# Nanobody mutations against a mite Ariadne domain

The target was an Ariadne domain-containing protein from Acariformes, possibly a single domain of it. The site was a largely helical surface of tyrosines and other hydrophobic residues, bordered by charged side chains. Every structure and outcome here was predicted, and none was measured.

Target sequence: MNAREALKKYLFYYERWENHARSLRLEAQTLEQIKTRIHEKVMSNKGTWIDWQYLLDAASLLAKCRYTLQYTYPYAYYMESSRKQLFEYQQAQLEAEIENLSWKIERAETTDRGELENQMDIAEKRRSTLLKDFLSS

Starting nanobody, the first baseline: QVQLQESGGGLVQSGGSLRLSCAASRNLRDLFAMGWYRQAPGNQRELVASIAGDGSTDYVDSVKGRFTISRDIAENTVYLQMNSLNPEDTAVYYCKGIWHSGPGLPAYWGKGTQVTVSS

Numbering runs sequentially along each chain, without an antibody scheme. Initially, the binder's F32 in CDR1 packed against target Y67, T68, Y71, L131 and F134. CDR2 lay by target K64, Y67 and R127, CDR3 reached target Y71, P74, Y78 and F134, and the framework met target L135.

## 1. D54R and P103Y

The binder's D54 (CDR2) rested on target Y67, and P103 (CDR3) on target Y78. Against the baseline, the predicted advantage went to the baseline. The candidate had no reliable pose, so contacts could not show whether the charge reversal or the added ring was responsible.

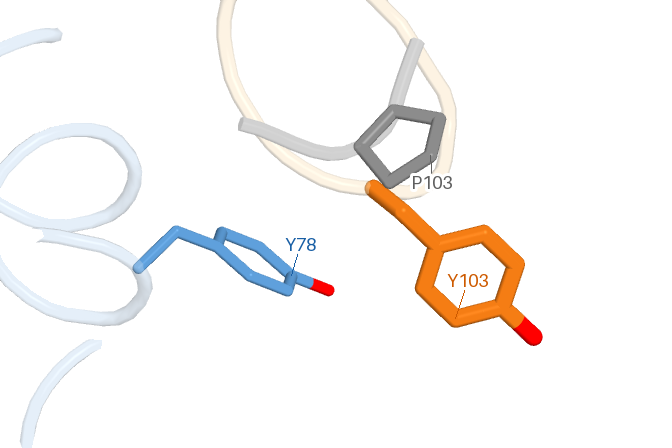
P103Y is overlaid on the earlier pose beside target Y78, with the old side chain gray, the new one orange and target residues blue. Throughout, dashed lines are the polar contacts of just the one model drawn; some don't hold up in repeat predictions, and the text doesn't count them.

## 2. D54E and K96Y

D54E lengthened the acid beside target Y67, while K96Y replaced a framework lysine that hydrogen-bonded to the backbone of target F134, L135 and S137. The pair made predicted binding weaker. No dependable pose emerged, and losing the lysine's hydrogen bonds may have contributed.

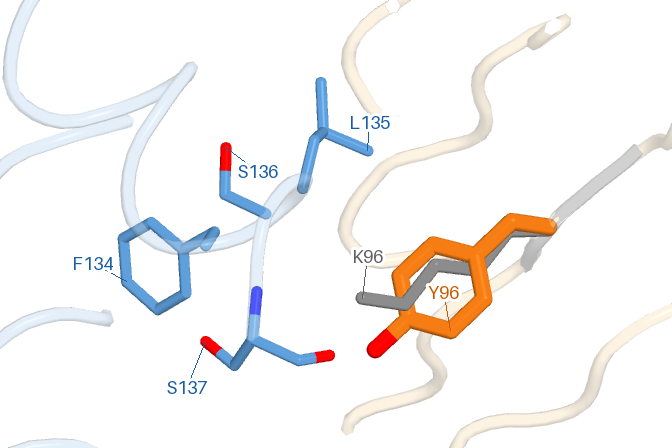
K96Y is overlaid on the earlier pose near target F134, L135, S136 and S137.

## 3. K96H and P103D

These mutations replaced the same backbone-binding lysine and the proline on target Y78. Computed binding was down against the baseline, with the pose again uncertain. Histidine lacks lysine's reach, and aspartate may have suited its aromatic neighbor poorly.

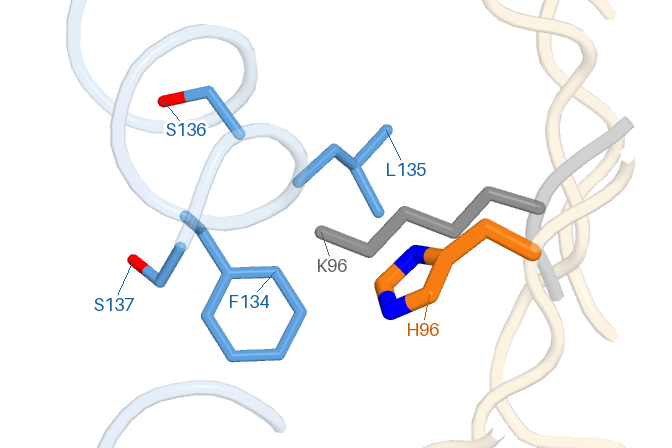
K96H is shown with target F134, L135, S136 and S137.

## 4. A52T and P103F

The binder's A52 (CDR2) only grazed target Y67, and P103 touched only target Y78. This candidate was predicted to bind far more strongly than the baseline, and replaced it.

T52 packed on target Y67 and L131. F103 settled among target Y10, Y13, Y14, W17, P74, Y77 and Y78, although binder K96 lost its hydrogen bond to target L135. Burying a nonpolar ring in this aromatic pocket probably drove the gain, but its share was not separated from that of T52.

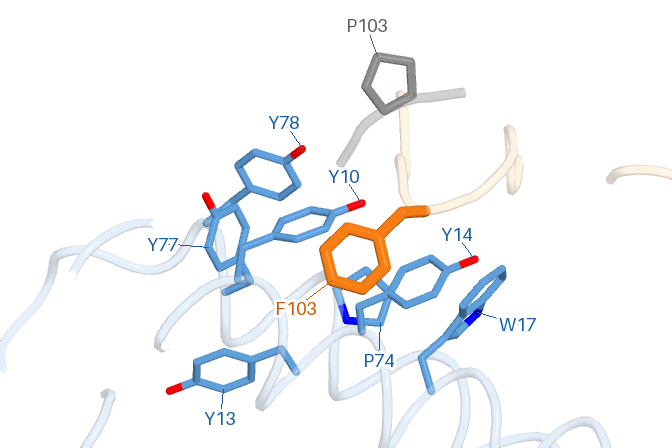
P103F is shown among target Y10, Y13, Y14, W17, P74, Y77 and Y78, with the old binder overlaid on the new pose.

## 5. D54N and S101E

The binder's D54 lay against target Y67, while S101 (CDR3) had no lasting contact. The mutations strengthened predicted binding, and both joined T52 and F103 in the baseline.

N54 hydrogen-bonded to the backbone of target A63 and packed on target K64 and Y67, while E101 stayed free. Binder F32, D58 and F103 gained packing on target L131, S128 and Y73, respectively, and T52 left L131. An amide can donate a hydrogen bond where a carboxylate cannot, making N54 the likelier contributor.

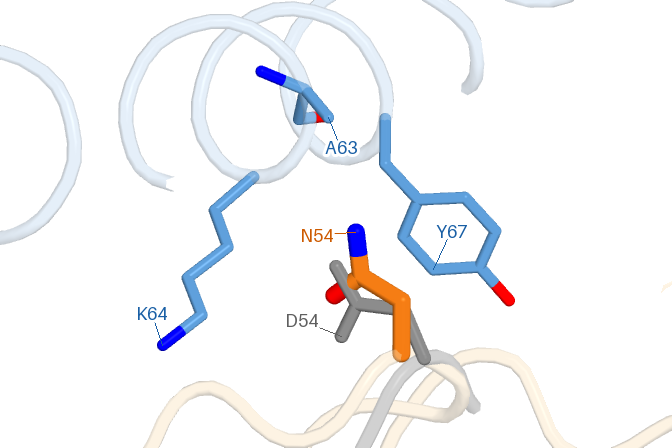
D54N is shown with target A63, K64 and Y67.

## 6. G53S and S56D

In CDR2, G53 brushed target Y67, and S56 brushed target K64 and R127. The baseline held a large predicted advantage over this candidate.

S53 hydrogen-bonded to target Y67, and D56 formed salt bridges with target K64 and R127. However, target Y67 lost its hydrogen bond to the binder's L31 backbone and its packing with T52, while binder F32 left target T68. The new polar contacts may have come at the expense of a better fit around Y67.

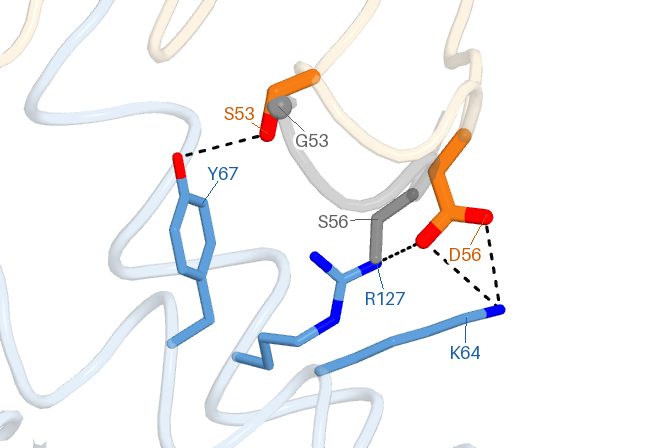
S56D and G53S are shown with target K64, Y67 and R127.

## 7. F32I and T52D

The binder's F32 spanned target Y67, T68, Y71, L131 and F134, and T52 packed on Y67. The mutations made predicted binding much weaker.

I32 kept only target Y71 and F134, while D52 still met Y67. Binder K96 gained hydrogen bonds, but N54 left target K64 and D58 left target S128. Isoleucine probably could not cover the ring's footprint, and the acid may have been costly to bury.

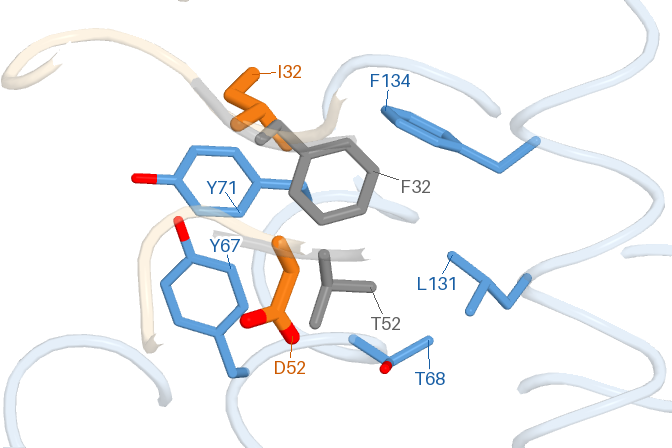
F32I and T52D are shown with target Y67, T68, Y71, L131 and F134.

## 8. S56N and F103P

S56N altered the serine near target K64 and R127, and F103P restored proline in place of the ring in the aromatic pocket. Computed binding fell far below the baseline. No pose was trustworthy, but proline had not reached into that pocket in the starting design either.

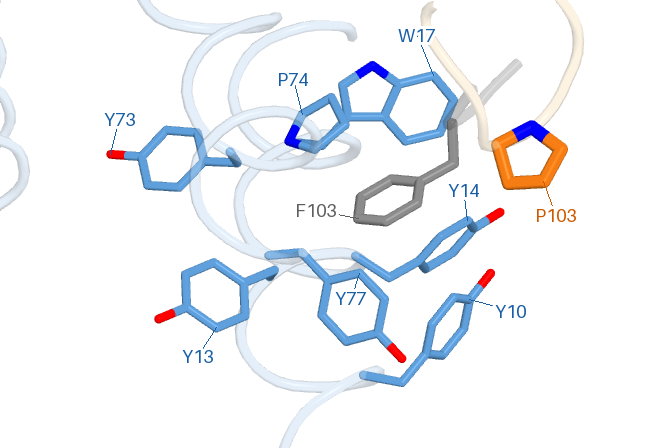
F103P is overlaid on the earlier pose by target Y10, Y13, Y14, W17 and Y77.

## 9. D58G and F103Y

The binder's D58 (CDR2) formed a salt bridge with target R127 and a hydrogen bond with target S128, close to the like-charged E124. F103Y added a hydroxyl to the pocket ring. This candidate was expected to bind far more weakly than the baseline. Its pose was unresolved, and either the missing acid or an awkwardly buried hydroxyl could have been responsible.

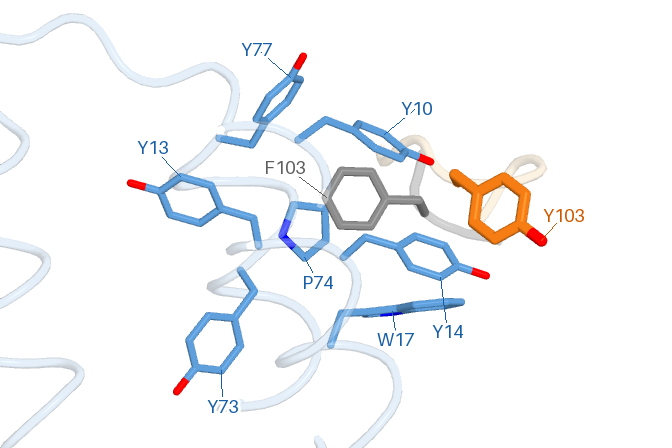
F103Y is overlaid on the earlier pose by target Y10, Y13, Y14, W17 and Y77.

## 10. I98V and F103E

I98V shortened a CDR3 side chain resting on target F134, and F103E swapped the pocket ring for an acid. Together they greatly weakened predicted binding, leaving no credible pose. Placing a charge among aromatic rings probably cost more than trimming the isoleucine.

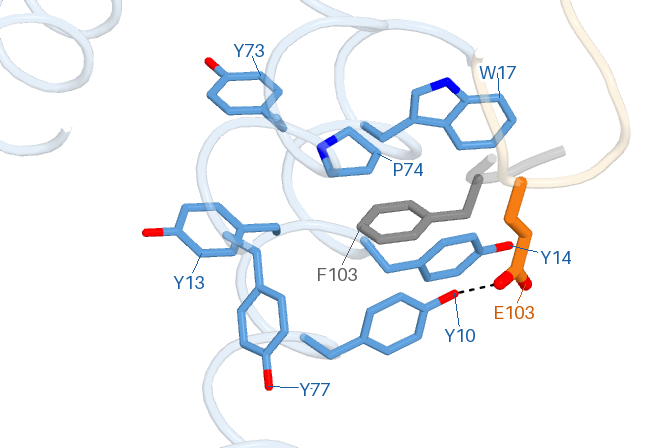
F103E is shown with target Y10, Y13, Y14, W17 and Y77.

## 11. S50K and F103T

The binder's S50 (CDR2) lightly touched target L131 and L135, while F103 occupied the pocket. The modelled comparison heavily favored the baseline, and the candidate could not be placed with confidence. Threonine was probably too small for the pocket, and lysine may have crowded the leucines.

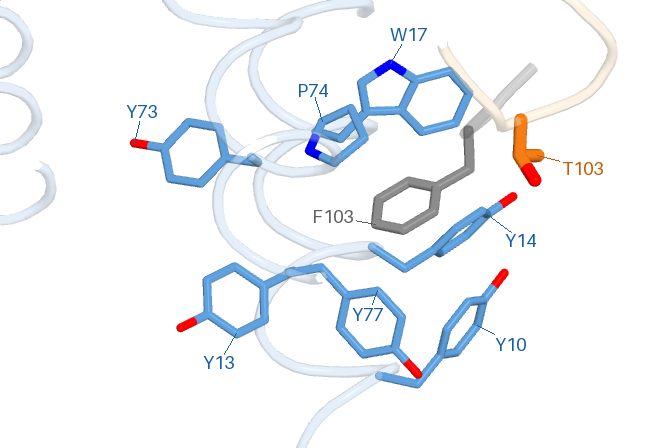
F103T is overlaid on the earlier pose by target Y10, Y13, Y14, W17 and Y77.

## 12. F32H and G102L

F32H replaced the ring between target Y67, Y71 and F134, and G102L enlarged a CDR3 glycine that skimmed target W17 and Y71. They made predicted binding much weaker, with no reliable pose. Histidine may have been too polar for this patch, or leucine may have distorted the loop beside binder F103.

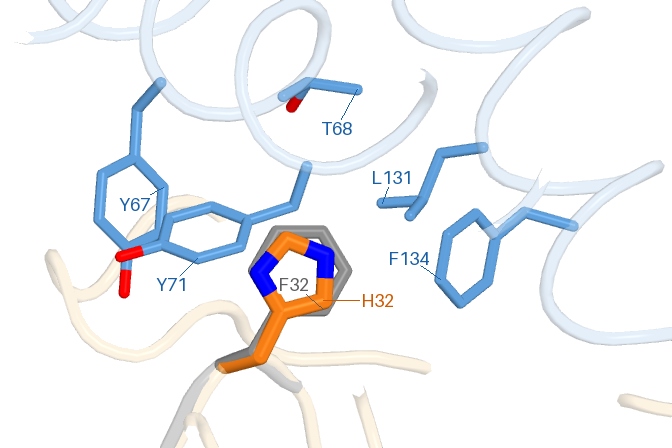
F32H is overlaid on the earlier pose by target Y67, T68, Y71, L131 and F134.

## 13. D58W and F103L

D58W replaced the acid paired with target R127, and F103L made the pocket residue aliphatic. Computed binding was sharply down against the baseline, and the pose was uncertain. Tryptophan could not form the salt bridge, and leucine probably matched the aromatic walls less well than a flat ring.

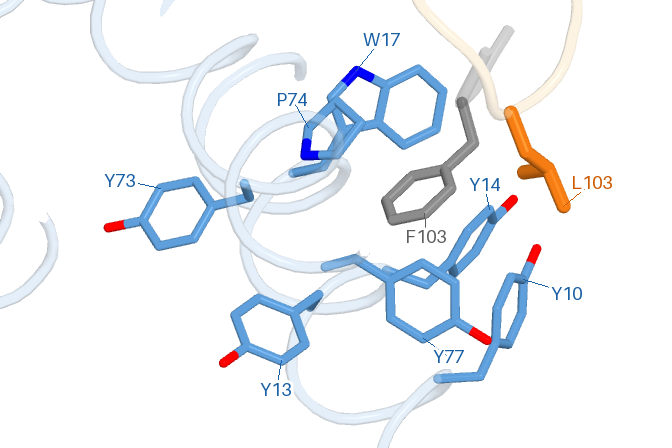
F103L is overlaid on the earlier pose by target Y10, Y13, Y14, W17 and Y77.

## 14. F32Y and S56D

F32Y added a hydroxyl to the ring lying across target Y67, T68, Y71, L131 and F134. S56D put an acid near target K64 and R127. This candidate was predicted to bind more weakly than the baseline.

Y32 kept target Y67, Y71 and F134 and hydrogen-bonded to the T68 backbone, but lost L131. D56 packed on target K64 without a salt bridge, while binder N54 and D58 lost packing on target K64 and S128, respectively. The hydroxyl may have shifted the ring, though D56 could also have been the cause.

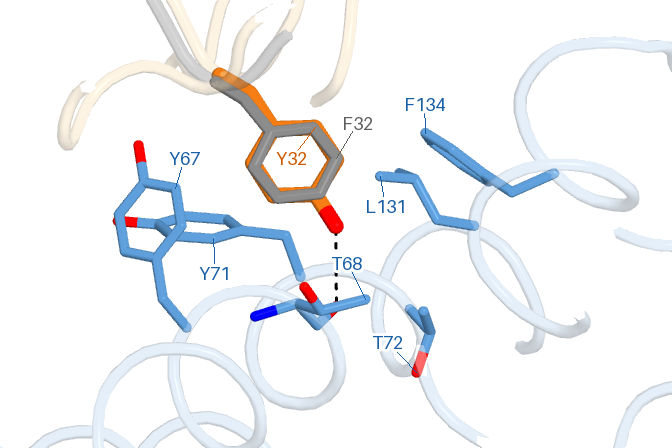
F32Y is shown with target Y67, T68, Y71, T72, L131 and F134.

## 15. N54S and F103L

N54S shortened the residue bonded to the target's A63 backbone, and F103L again replaced the pocket ring. The pair greatly weakened predicted binding and gave no dependable pose. L103 had now fared badly with different partners, which suggested that hydrophobicity alone was insufficient there.

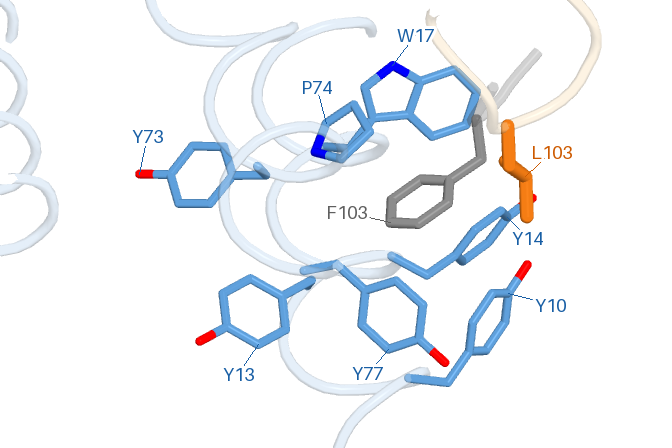
F103L is overlaid on the earlier pose by target Y13, Y14, W17, Y73, P74 and Y77.

## 16. S56E and F103Q

S56E placed a longer acid near target K64 and R127, and F103Q substituted an amide for the pocket ring. The predicted advantage lay with the baseline by a wide margin. The pose was unresolved, but a flexible polar side chain seemed a poor match for the pocket.

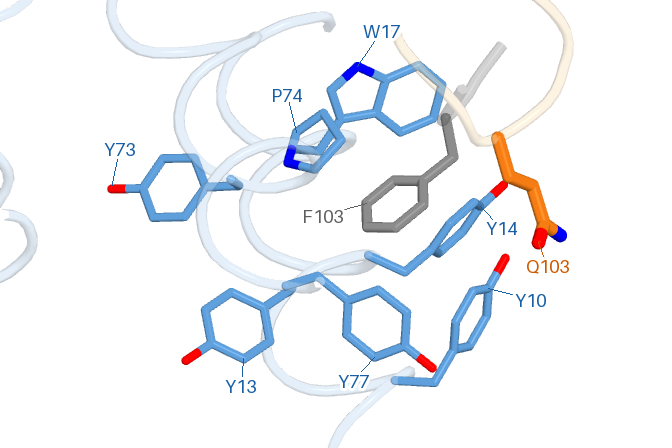
F103Q is overlaid on the earlier pose by target Y10, Y13, Y14, W17 and Y77.

## The best design and the target's preferences

Candidate 5 was the best overall, carrying A52T, D54N, S101E and P103F. It had a confidently modelled interface and was predicted to bind far more strongly than the starting nanobody.

Final sequence: QVQLQESGGGLVQSGGSLRLSCAASRNLRDLFAMGWYRQAPGNQRELVASITGNGSTDYVDSVKGRFTISRDIAENTVYLQMNSLNPEDTAVYYCKGIWHEGFGLPAYWGKGTQVTVSS

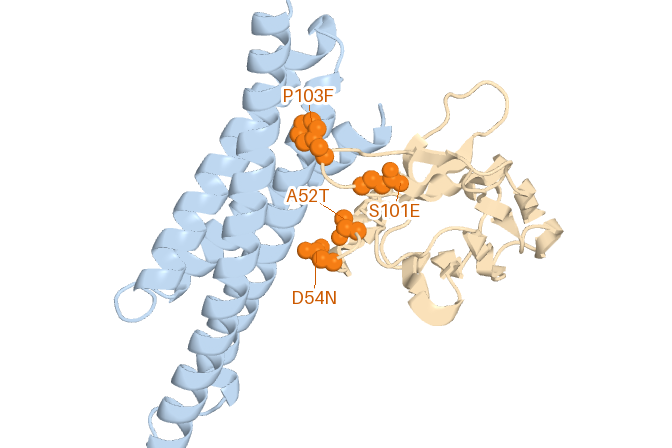
The final complex shows the target in pale blue, the binder in pale orange and the side chains changed from the start as orange spheres.

Because mutations came in pairs, preferences at single positions remained inferences. The predictions favored phenylalanine at binder 103, among target Y10, Y13, Y14, W17, Y73, P74 and Y77, and at binder 32, across target Y67, T68, Y71, L131 and F134. Every candidate that replaced either ring lost ground, even with tyrosine. Binder I98, H100 and L105 added packing around target Y71 and F134, while framework Y37 and L47 held target L135.

In CDR2, the predictions favored threonine at 52 against target Y67, asparagine at 54 for the target's A63 backbone, and aspartate at 58 for target R127 and S128. They argued for keeping G53, S56, K96 and G102, and against adding salt bridges at the expense of the fit around target Y67. Above all, they argued against small, polar or charged replacements for F32 and F103.